# Edits to a nanobody directed at an anti-anti-sigma factor

The target was an anti-anti-sigma factor from Actinomycetospora.

Target sequence: MDVHPRAVRIRMYGDLDAGAAPRLHRVLTDTIAQVVEGPRTSVVRMTIDLEAVDLLAAAGMTVLLRARGVAESHGLDWVVCVNPRGRRALTMAGLDGALLLRR

Starting nanobody, numbered sequentially along the chain: QVQLQESGGGLVQAGGSLRLSCAASAALSDILVVGWYRQAPGKERAAAAAALDGRPTGAADSVKGRFTISRDNAKNTVYLQMNSLKPEDTAVYYCAAILRDSFDGFYWGQGTQVTVSS

Here is the predicted structure of the unmutated complex.
Amino acid sequence: MDVHPRAVRIRMYGDLDAGAAPRLHRVLTDTIAQVVEGPRTSVVRMTIDLEAVDLLAAAGMTVLLRARGVAESHGLDWVVCVNPRGRRALTMAGLDGALLLRR
Amino acid sequence: QVQLQESGGGLVQAGGSLRLSCAASAALSDILVVGWYRQAPGKERAAAAAALDGRPTGAADSVKGRFTISRDNAKNTVYLQMNSLKPEDTAVYYCAAILRDSFDGFYWGQGTQVTVSS
Repeated sequence: MDVHPRAVRIRMYGDLDAGAAPRLHRVLTDTIAQVVEGPRTSVVRMTIDLEAVDLLAAAGMTVLLRARGVAESHGLDWVVCVNPRGRRALTMAGLDGALLLRR
Repeated sequence: QVQLQESGGGLVQAGGSLRLSCAASAALSDILVVGWYRQAPGKERAAAAAALDGRPTGAADSVKGRFTISRDNAKNTVYLQMNSLKPEDTAVYYCAAILRDSFDGFYWGQGTQVTVSS
């Protein structure tokens, strides 16, 4: 028996900073709610694609951390993809392990 | 908002140990991320050790096995235990936190100097 995970991919562009944080929060919260409310669920993965993001600031990191907490509380797999600049920003903030590690 | 006050910095010989303390004005349950960040002369401020929801998320490669973050929830205090100190660990050490219900990013302490002599 093969189980195919349902996956949602959210691709972001530009700067994820304090100005973008409220909208990012709303997009992620609404997307999680839509995924959770499905009639039946198997393994579900959310992929947050930040490879085209120019700036990942602390406010953006905060929103991502909060969204990961919500996703985990519903049993969702959480994946974040970043470019080299984004990885460096997360590492300098001490949050690369919190946001980038997959299991 | 949260106020963070570091203490415990000072001068120590290489190979020695030091424990930094960070007193928070809010309950640690209100803090999503808390960590220790250091800035050496001419370098960018970078994480030494951090915790998410009280769980350590790891430490920088340069300090792995030597630095341990911990907390005392009753005292609203976060600690950094630094062992086997090297001259390269000389920096200003900052406590910083992200609050659970805020978009403000990091709140920073004022910093405490750690100087490791050879």

All structures and binding outcomes described here were computed predictions, not measurements.

Round 1. L52M+T57W+R100W was applied to the starting nanobody, the first template. In CDR2, Leu52 had rested on target Leu65, while Thr57 hydrogen-bonded to the backbone of target Gly94 and touched Ala98. In CDR3, Arg100 had grazed target Arg66. With these edits installed, the nanobody was predicted to be a far inferior binder, and the template was kept. No reliable pose emerged. Tryptophan lacks threonine's hydroxyl and is much larger, so it may have both removed a bond and crowded the target.

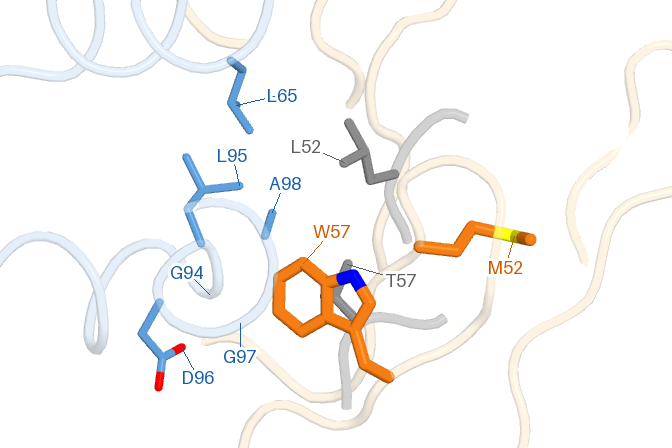
T57W and L52M near target Leu65, Gly94 and Ala98, with old side chains in gray, new ones in orange and target residues in blue. Dashes in these pictures mark polar contacts in a single prediction; the text follows the consensus of the predictions, so the two can differ.

Round 2. R100K+D101E+G105R altered CDR3, where Arg100 and Asp101 had brushed target Arg66, and Gly105 had lightly touched target Ala58 and Ala59. Predicted binding was greatly weakened relative to the template. The variant could not be placed with confidence. Two edits preserved charge, making the long, charged arginine in place of glycine the likeliest cause.

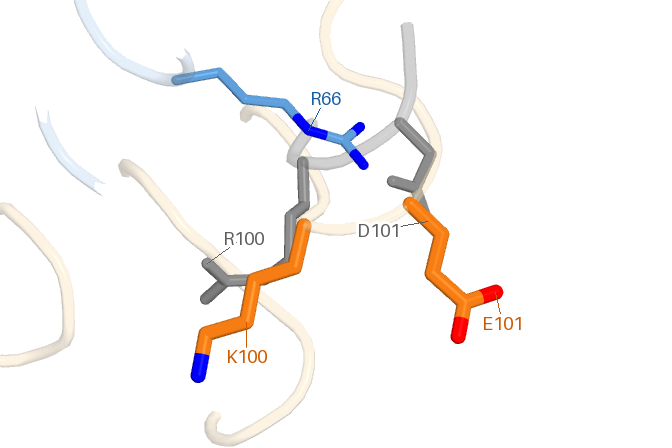
R100K and D101E beside target Arg66.

Round 3. D101I+F103W replaced two CDR3 residues: Asp101, at the edge of target Arg66, and Phe103, which had lain against Ala21, Pro22, His25 and Val63 on the target's helices. Carrying these edits, the binder formed a predicted interaction stronger than the template's, and it became the new template. Trp103 kept the phenylalanine's partners and added target Thr62 and Arg66, whereas Ile101 remained peripheral. The backbone of binder Ser102 lost its hydrogen bond to Arg66. The broader indole ring probably covered this helical surface better, although neither edit was tested alone.

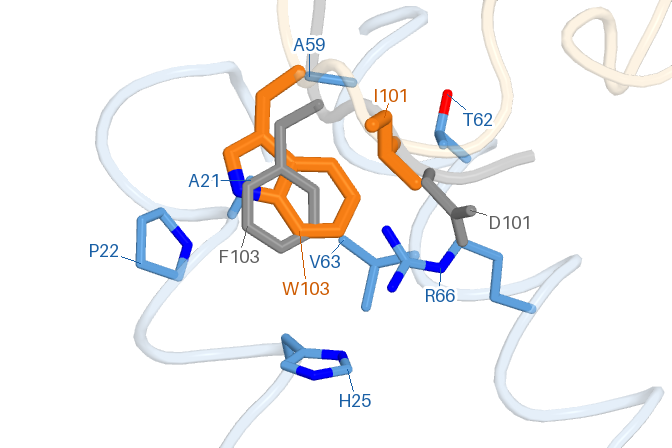
F103W and D101I with target Ala21, Pro22, His25, Thr62, Val63 and Arg66.

Round 4. V33H+L99Y+R100D changed Val33 in CDR1, which had contacted target Leu95, and two CDR3 residues. Leu99 had grazed target Thr62, and the Arg100 backbone had hydrogen-bonded to target Arg66 in this template. Introducing the edits gave much looser predicted binding. No dependable pose was found. A polar histidine may have suited the leucine contact poorly, but the CDR3 edits could also have been responsible.

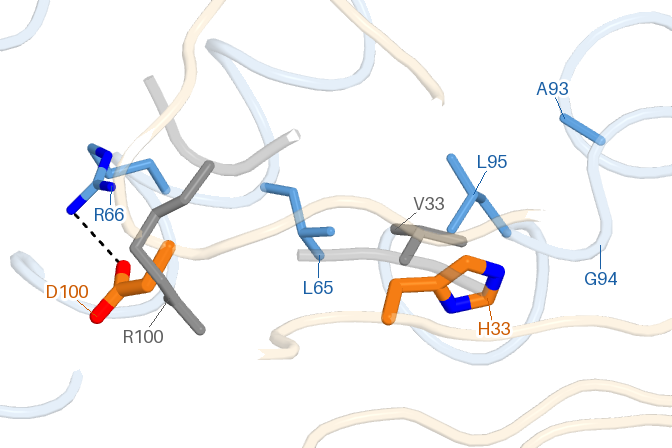
V33H and R100D with target Leu65, Arg66 and Leu95.

Round 5. R100Y+I101D+W103F restored the starting residues at binder positions 101 and 103 and placed tyrosine at 100. Arg100 had bonded to target Arg66 through its backbone, Ile101 had brushed that residue, and Trp103 had covered the helical patch. With these edits in place, the nanobody was modelled as an inferior binder. Phe103 lacked the packing against target Thr62 and Arg66, and Tyr100 lost the backbone bond, consistent with a benefit from the larger ring.

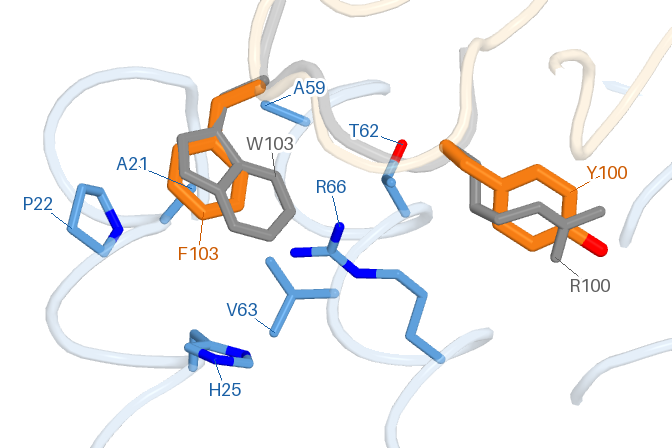
W103F and R100Y with target Pro22, His25, Thr62 and Arg66.

Round 6. V33Y+S102D+W103D replaced binder Val33, which had touched target Leu95, Ser102, which had skimmed target Thr62, and Trp103 on the helical patch. Computed binding was sharply weakened relative to the template. The complex had no trustworthy pose. Aspartate at 103 would exchange a broad aromatic surface for a small charged group that is costly to bury, a plausible contributor to the loss.

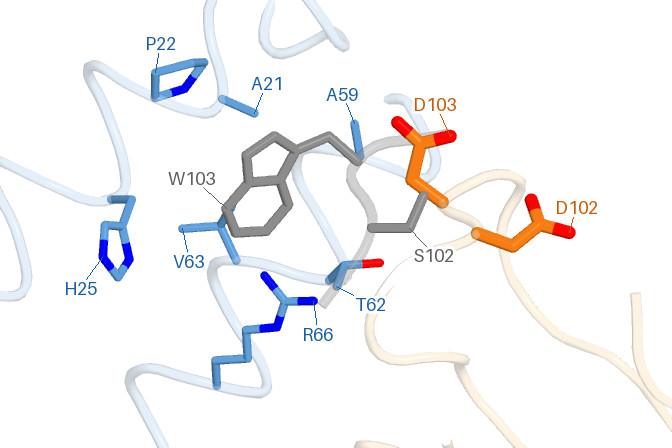
W103D and S102D with target Ala21, Pro22, Thr62 and Val63.

Round 7. W103Y+G105V changed the binder's Trp103, on the helical patch, and Gly105, which had lain lightly against target Ala58 and Ala59. Carrying this pair, the binder formed a far weaker predicted interaction than the template. Its placement was uncertain. Phenylalanine at 103 had supported a defined pose, so the trouble may have come from tyrosine's hydroxyl or from losing the small, flexible glycine, as in round 2.

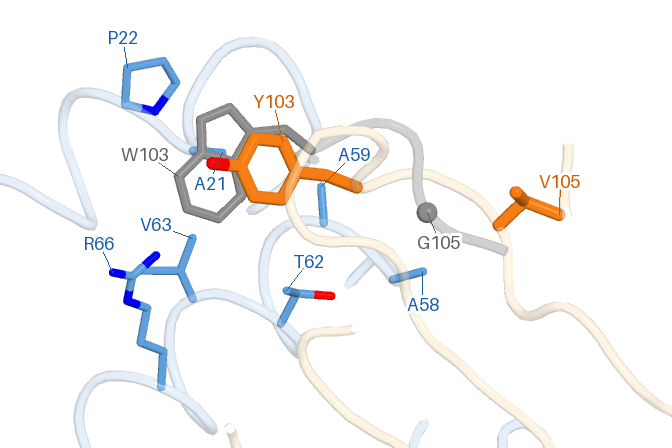
W103Y and G105V with target Pro22, Ala58, Ala59 and Val63.

Round 8. L32I+L52R+I98L altered one residue in each CDR. Leu32 and Leu52 had both leaned on target Leu65, and Ile98 on target Thr62. Introducing these edits led to much looser binding in the prediction. No reliable contacts could be assigned. Arg52 would bring positive charge to a hydrophobic contact near target Arg68, and the two isomer swaps may have disturbed close packing.

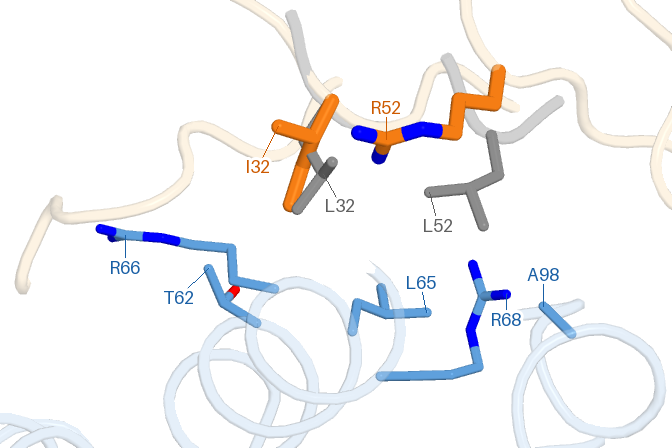
L52R and L32I, with the variant laid onto the earlier design's pose, near target Thr62, Leu65 and Arg68.

Round 9. L32F+I98L+W103D replaced binder Leu32, Ile98 and Trp103, which had met target Leu65, Thr62 and the helical patch, respectively. With these edits installed, the nanobody was expected to be a far poorer binder. The pose shifted: Phe32 and Leu98 lay against target Ala58 and Met61, and Asp103 sat near the like-charged target Asp17. Binder Val33 moved from target Leu95 to Ala93, and framework Tyr37 from target Ala93 to Met92. Losing the tryptophan may have released the original alignment.

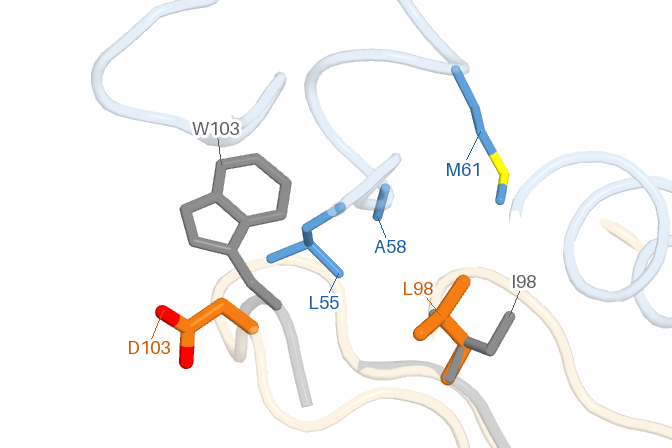
W103D and I98L, with the old binder laid onto the new pose, near target Leu55, Ala58 and Met61.

Round 10. I101Q+S102L changed two CDR3 residues with only glancing contacts, Ile101 with target Arg66 and Ser102 with target Thr62. Predicted binding was weakened relative to the template. Gln101 made no consistent contact, Leu102 still only skimmed Thr62, and binder Trp103 lost its packing against target Pro22. These neighbours may have mattered through how they positioned the tryptophan.

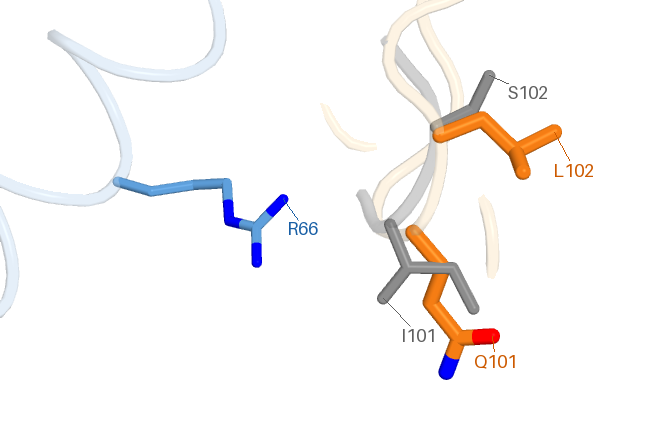
S102L and I101Q beside target Arg66.

Round 11. L99Y+F106R replaced binder Leu99, which had grazed target Thr62, and Phe106, which had rested on target Ala58 and Ala93. Carrying these edits, the binder formed a modelled interaction much weaker than the template's. No pose was well defined. Two alanines offer nothing to balance an arginine's charge, which could explain the result, although L99Y had also accompanied a large loss in round 4.

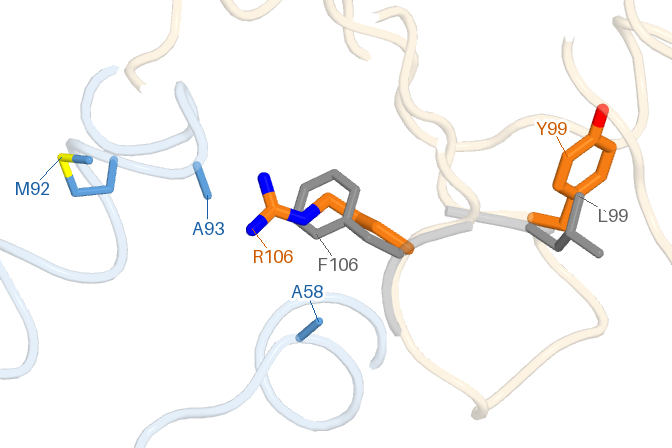
F106R and L99Y with target Ala58, Met92 and Ala93.

Round 12. V33I+L52Y+T57I enlarged three binder residues. Val33 had touched target Leu95, Leu52 had touched target Leu65, and Thr57 had bonded to the target's Gly94 backbone while resting on Ala98. Introducing the edits produced far looser predicted binding. Ile33 reached both leucines and Tyr52 kept Leu65, but Ile57 lost the hydrogen bond and only brushed the target. Binder Trp103 lost its packing against target Pro22 and Thr62, while the backbones of binder Leu99 and Ser102 gained bonds to target Arg66. The added contacts apparently did not offset the losses at 57 and 103.

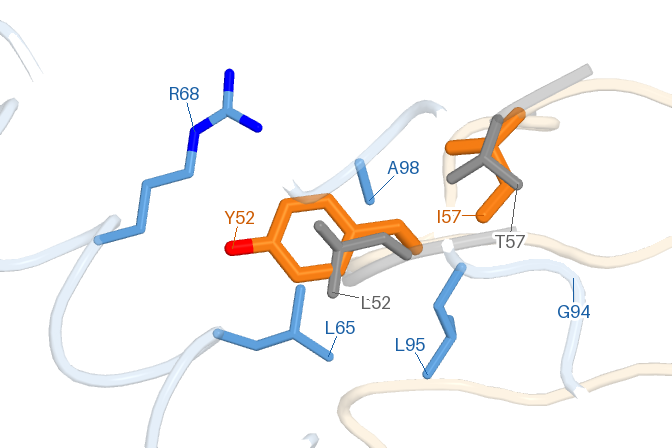
T57I and L52Y with target Leu65, Gly94, Leu95 and Ala98.

Round 13. L32V+L99V shortened two binder leucines: Leu32 had sat against target Leu65, and Leu99 had scarcely reached target Thr62. With both valines installed, the nanobody was predicted to be a much inferior binder. It could not be positioned reliably. Val32 may have been too short for its contact, or Leu99 may have supported the shape of CDR3.

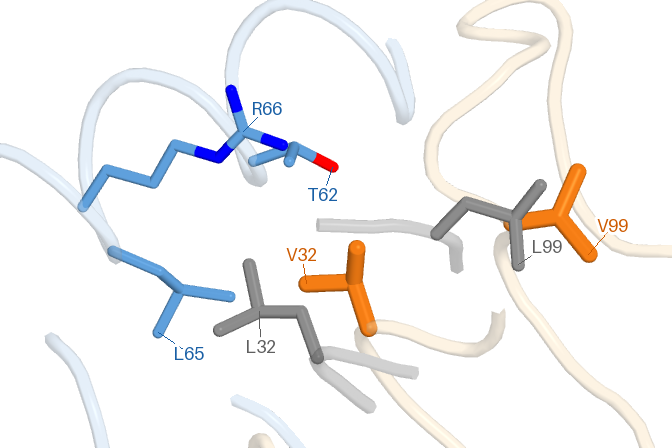
L32V and L99V with target Thr62, Leu65 and Arg66.

Round 14. L52I+L99E changed the branching of binder Leu52, a partner of target Leu65, and put a charge in place of Leu99, at the fringe of target Thr62. Modelled binding was greatly weakened relative to the template. There was no credible pose to explain why. Every variant lacking Leu99 had lost its defined pose, suggesting a structural role, though each had carried other edits.

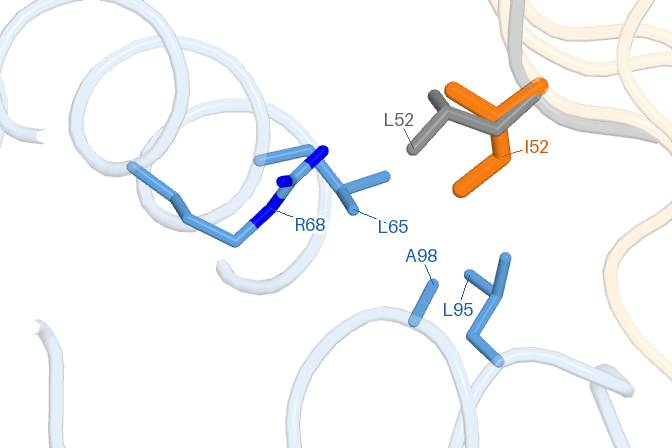
L52I, with the variant laid onto the earlier design's pose, near target Leu65, Arg68, Leu95 and Ala98.

Round 15. L52V+R100H+I101E replaced binder Leu52, which had contacted target Leu65, Arg100, whose backbone had bonded to target Arg66, and Ile101, which had grazed Arg66. Carrying these edits, the binder formed a stronger predicted interaction than the template and took its place. All three contacts persisted, so they did not explain the gain. Removing a positive charge and adding a negative one near Arg66 may have improved the electrostatics, and the smaller valine may have fitted more easily.

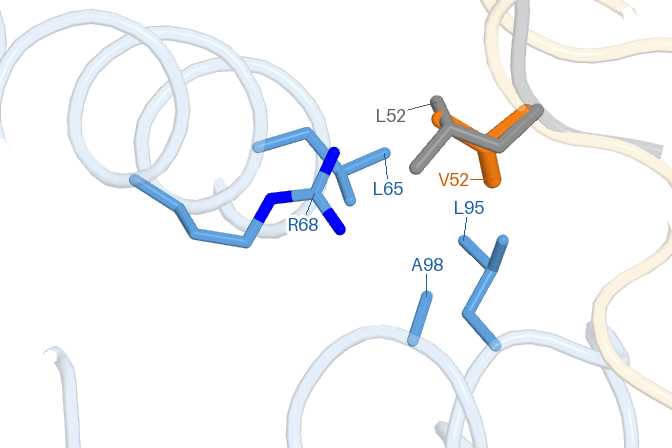
L52V with target Leu65, Arg68, Leu95 and Ala98.

Round 16. L28N+H100Y+W103F changed Leu28 in CDR1, which had no consistent target contact, His100, whose backbone had bonded to target Arg66, and Trp103 on the helical patch. Introducing them gave looser predicted binding than the new template. Asn28 stayed out of contact, Tyr100 kept the bond, and binder Val52 gained target Ala98. Phe103 reached Arg66 but no longer packed against target Thr62. This again pointed to ring size, although both returns to phenylalanine had included Tyr100.

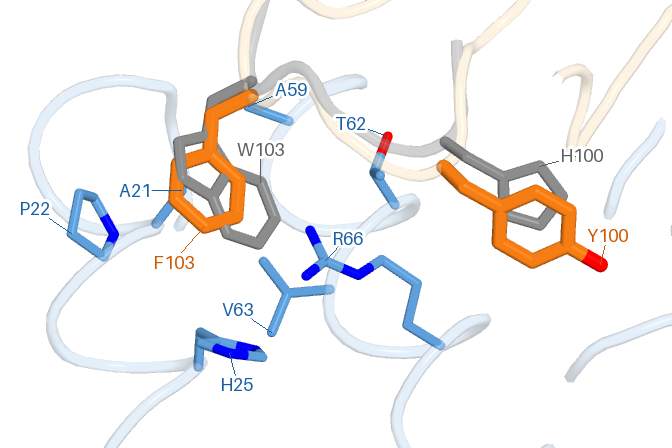
W103F and H100Y with target His25, Thr62, Val63 and Arg66.

Round 17. A50I+T57S+E101D altered two CDR2 residues and one in CDR3. Ala50 had lain against target Gly94, Thr57 had bonded to that glycine's backbone and touched target Ala98, and Glu101 had brushed target Arg66. With these edits installed, the nanobody was computed to be an inferior binder. Ile50 and Asp101 kept the earlier contacts, but Ser57 lost the bond and only grazed Ala98. Threonine's methyl group may have both supplied packing and oriented the hydroxyl, or the larger Ile50 may have displaced it.

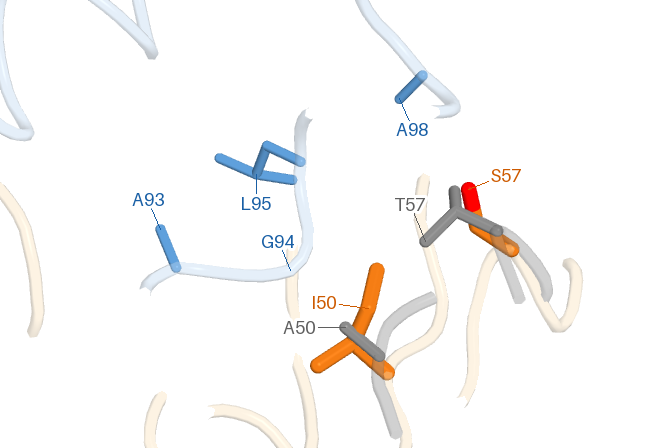
A50I and T57S with target Ala93, Gly94, Leu95 and Ala98.

Round 18. S102H+F106Y replaced binder Ser102, which had skimmed target Thr62, and Phe106, which had spanned target Ala58 and Ala93. Predicted binding was severely weakened relative to the template. Tyr106 retained only Ala58, His102 brushed target Arg66, and binder Trp103 lost its packing against Thr62. The added hydroxyl may have suited the nonpolar alanines poorly, while a bulkier residue at 102 may have nudged the tryptophan, as in round 10.

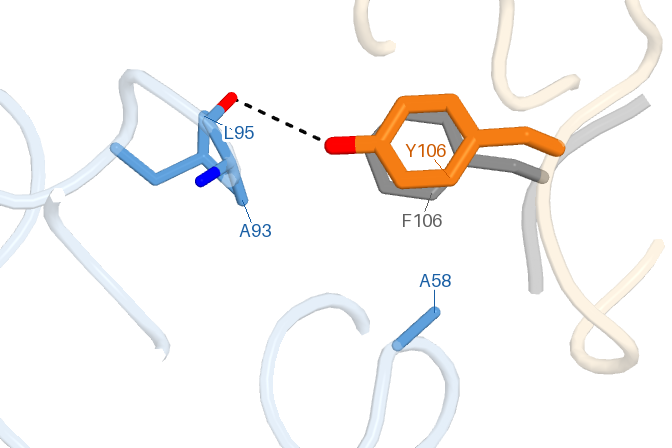
F106Y with target Ala58, Ala93 and Leu95.

Round 19. L28N+V52Y+E101D changed binder Leu28, which had no steady partner, Val52, which had rested on target Leu65, and Glu101, at the edge of target Arg66. Carrying these edits, the binder formed a far weaker predicted interaction than the template. Tyr52 hydrogen-bonded to the Leu65 backbone and lay against target Leu65 and Ala98, but binder Trp103 lost its packing against target Pro22. That loss had also accompanied Tyr52 in round 12, suggesting that a large ring here altered how the nanobody sat.

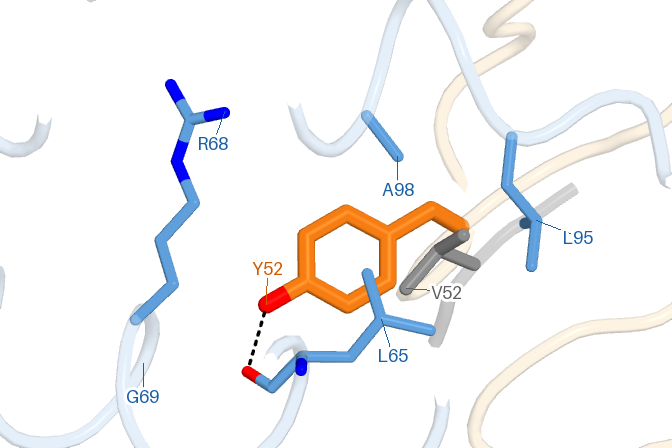
V52Y with target Leu65, Arg68, Gly69 and Ala98.

The best design was the template from round 15, which differed from the start by L52V+R100H+D101E+F103W. It was predicted to bind far better than the starting nanobody, with a confidently modelled interface.

Final sequence: QVQLQESGGGLVQAGGSLRLSCAASAALSDILVVGWYRQAPGKERAAAAAAVDGRPTGAADSVKGRFTISRDNAKNTVYLQMNSLKPEDTAVYYCAAILHESWDGFYWGQGTQVTVSS

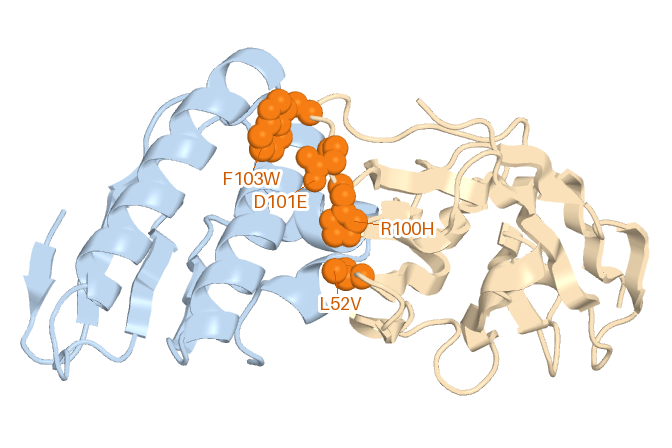
The whole final complex, with the target in pale blue, the binder in pale orange and side chains that differ from the start as orange spheres.

The predictions favored a binder that covered the target's helices with closely fitting nonpolar side chains. In CDR3, these were tryptophan at 103 across target Ala21, Pro22, His25, Thr62, Val63 and Arg66, phenylalanine at 106 on target Ala58 and Ala93, and isoleucine at 98 on Thr62. The aliphatic binder residues Leu32, Val33 and Val52 covered target Leu65 and Leu95.

The favored polar contacts ran mostly through backbone groups. Binder Thr57 bonded to target Gly94, which binder Ala50 also touched, and the His100 backbone bonded to target Arg66, with binder Glu101 nearby. The framework contributed too, although its contacts were never tested by editing: Tyr37 and Ala47 bonded to the backbones of target Ala93 and Met92, Ala46 rested on Met92, and Glu44 formed a salt bridge with target Arg88.

The predictions disfavored designs with a smaller or charged residue at binder position 103, a more polar one at 106, tyrosine at 52, bulkier residues at 33, 102 or 105, or replacements for Leu32, Thr57 or Leu99. Because edits always came in groups, these preferences remained inferences. Extra contacts elsewhere brought no net predicted gain whenever Trp103 lost part of its packing.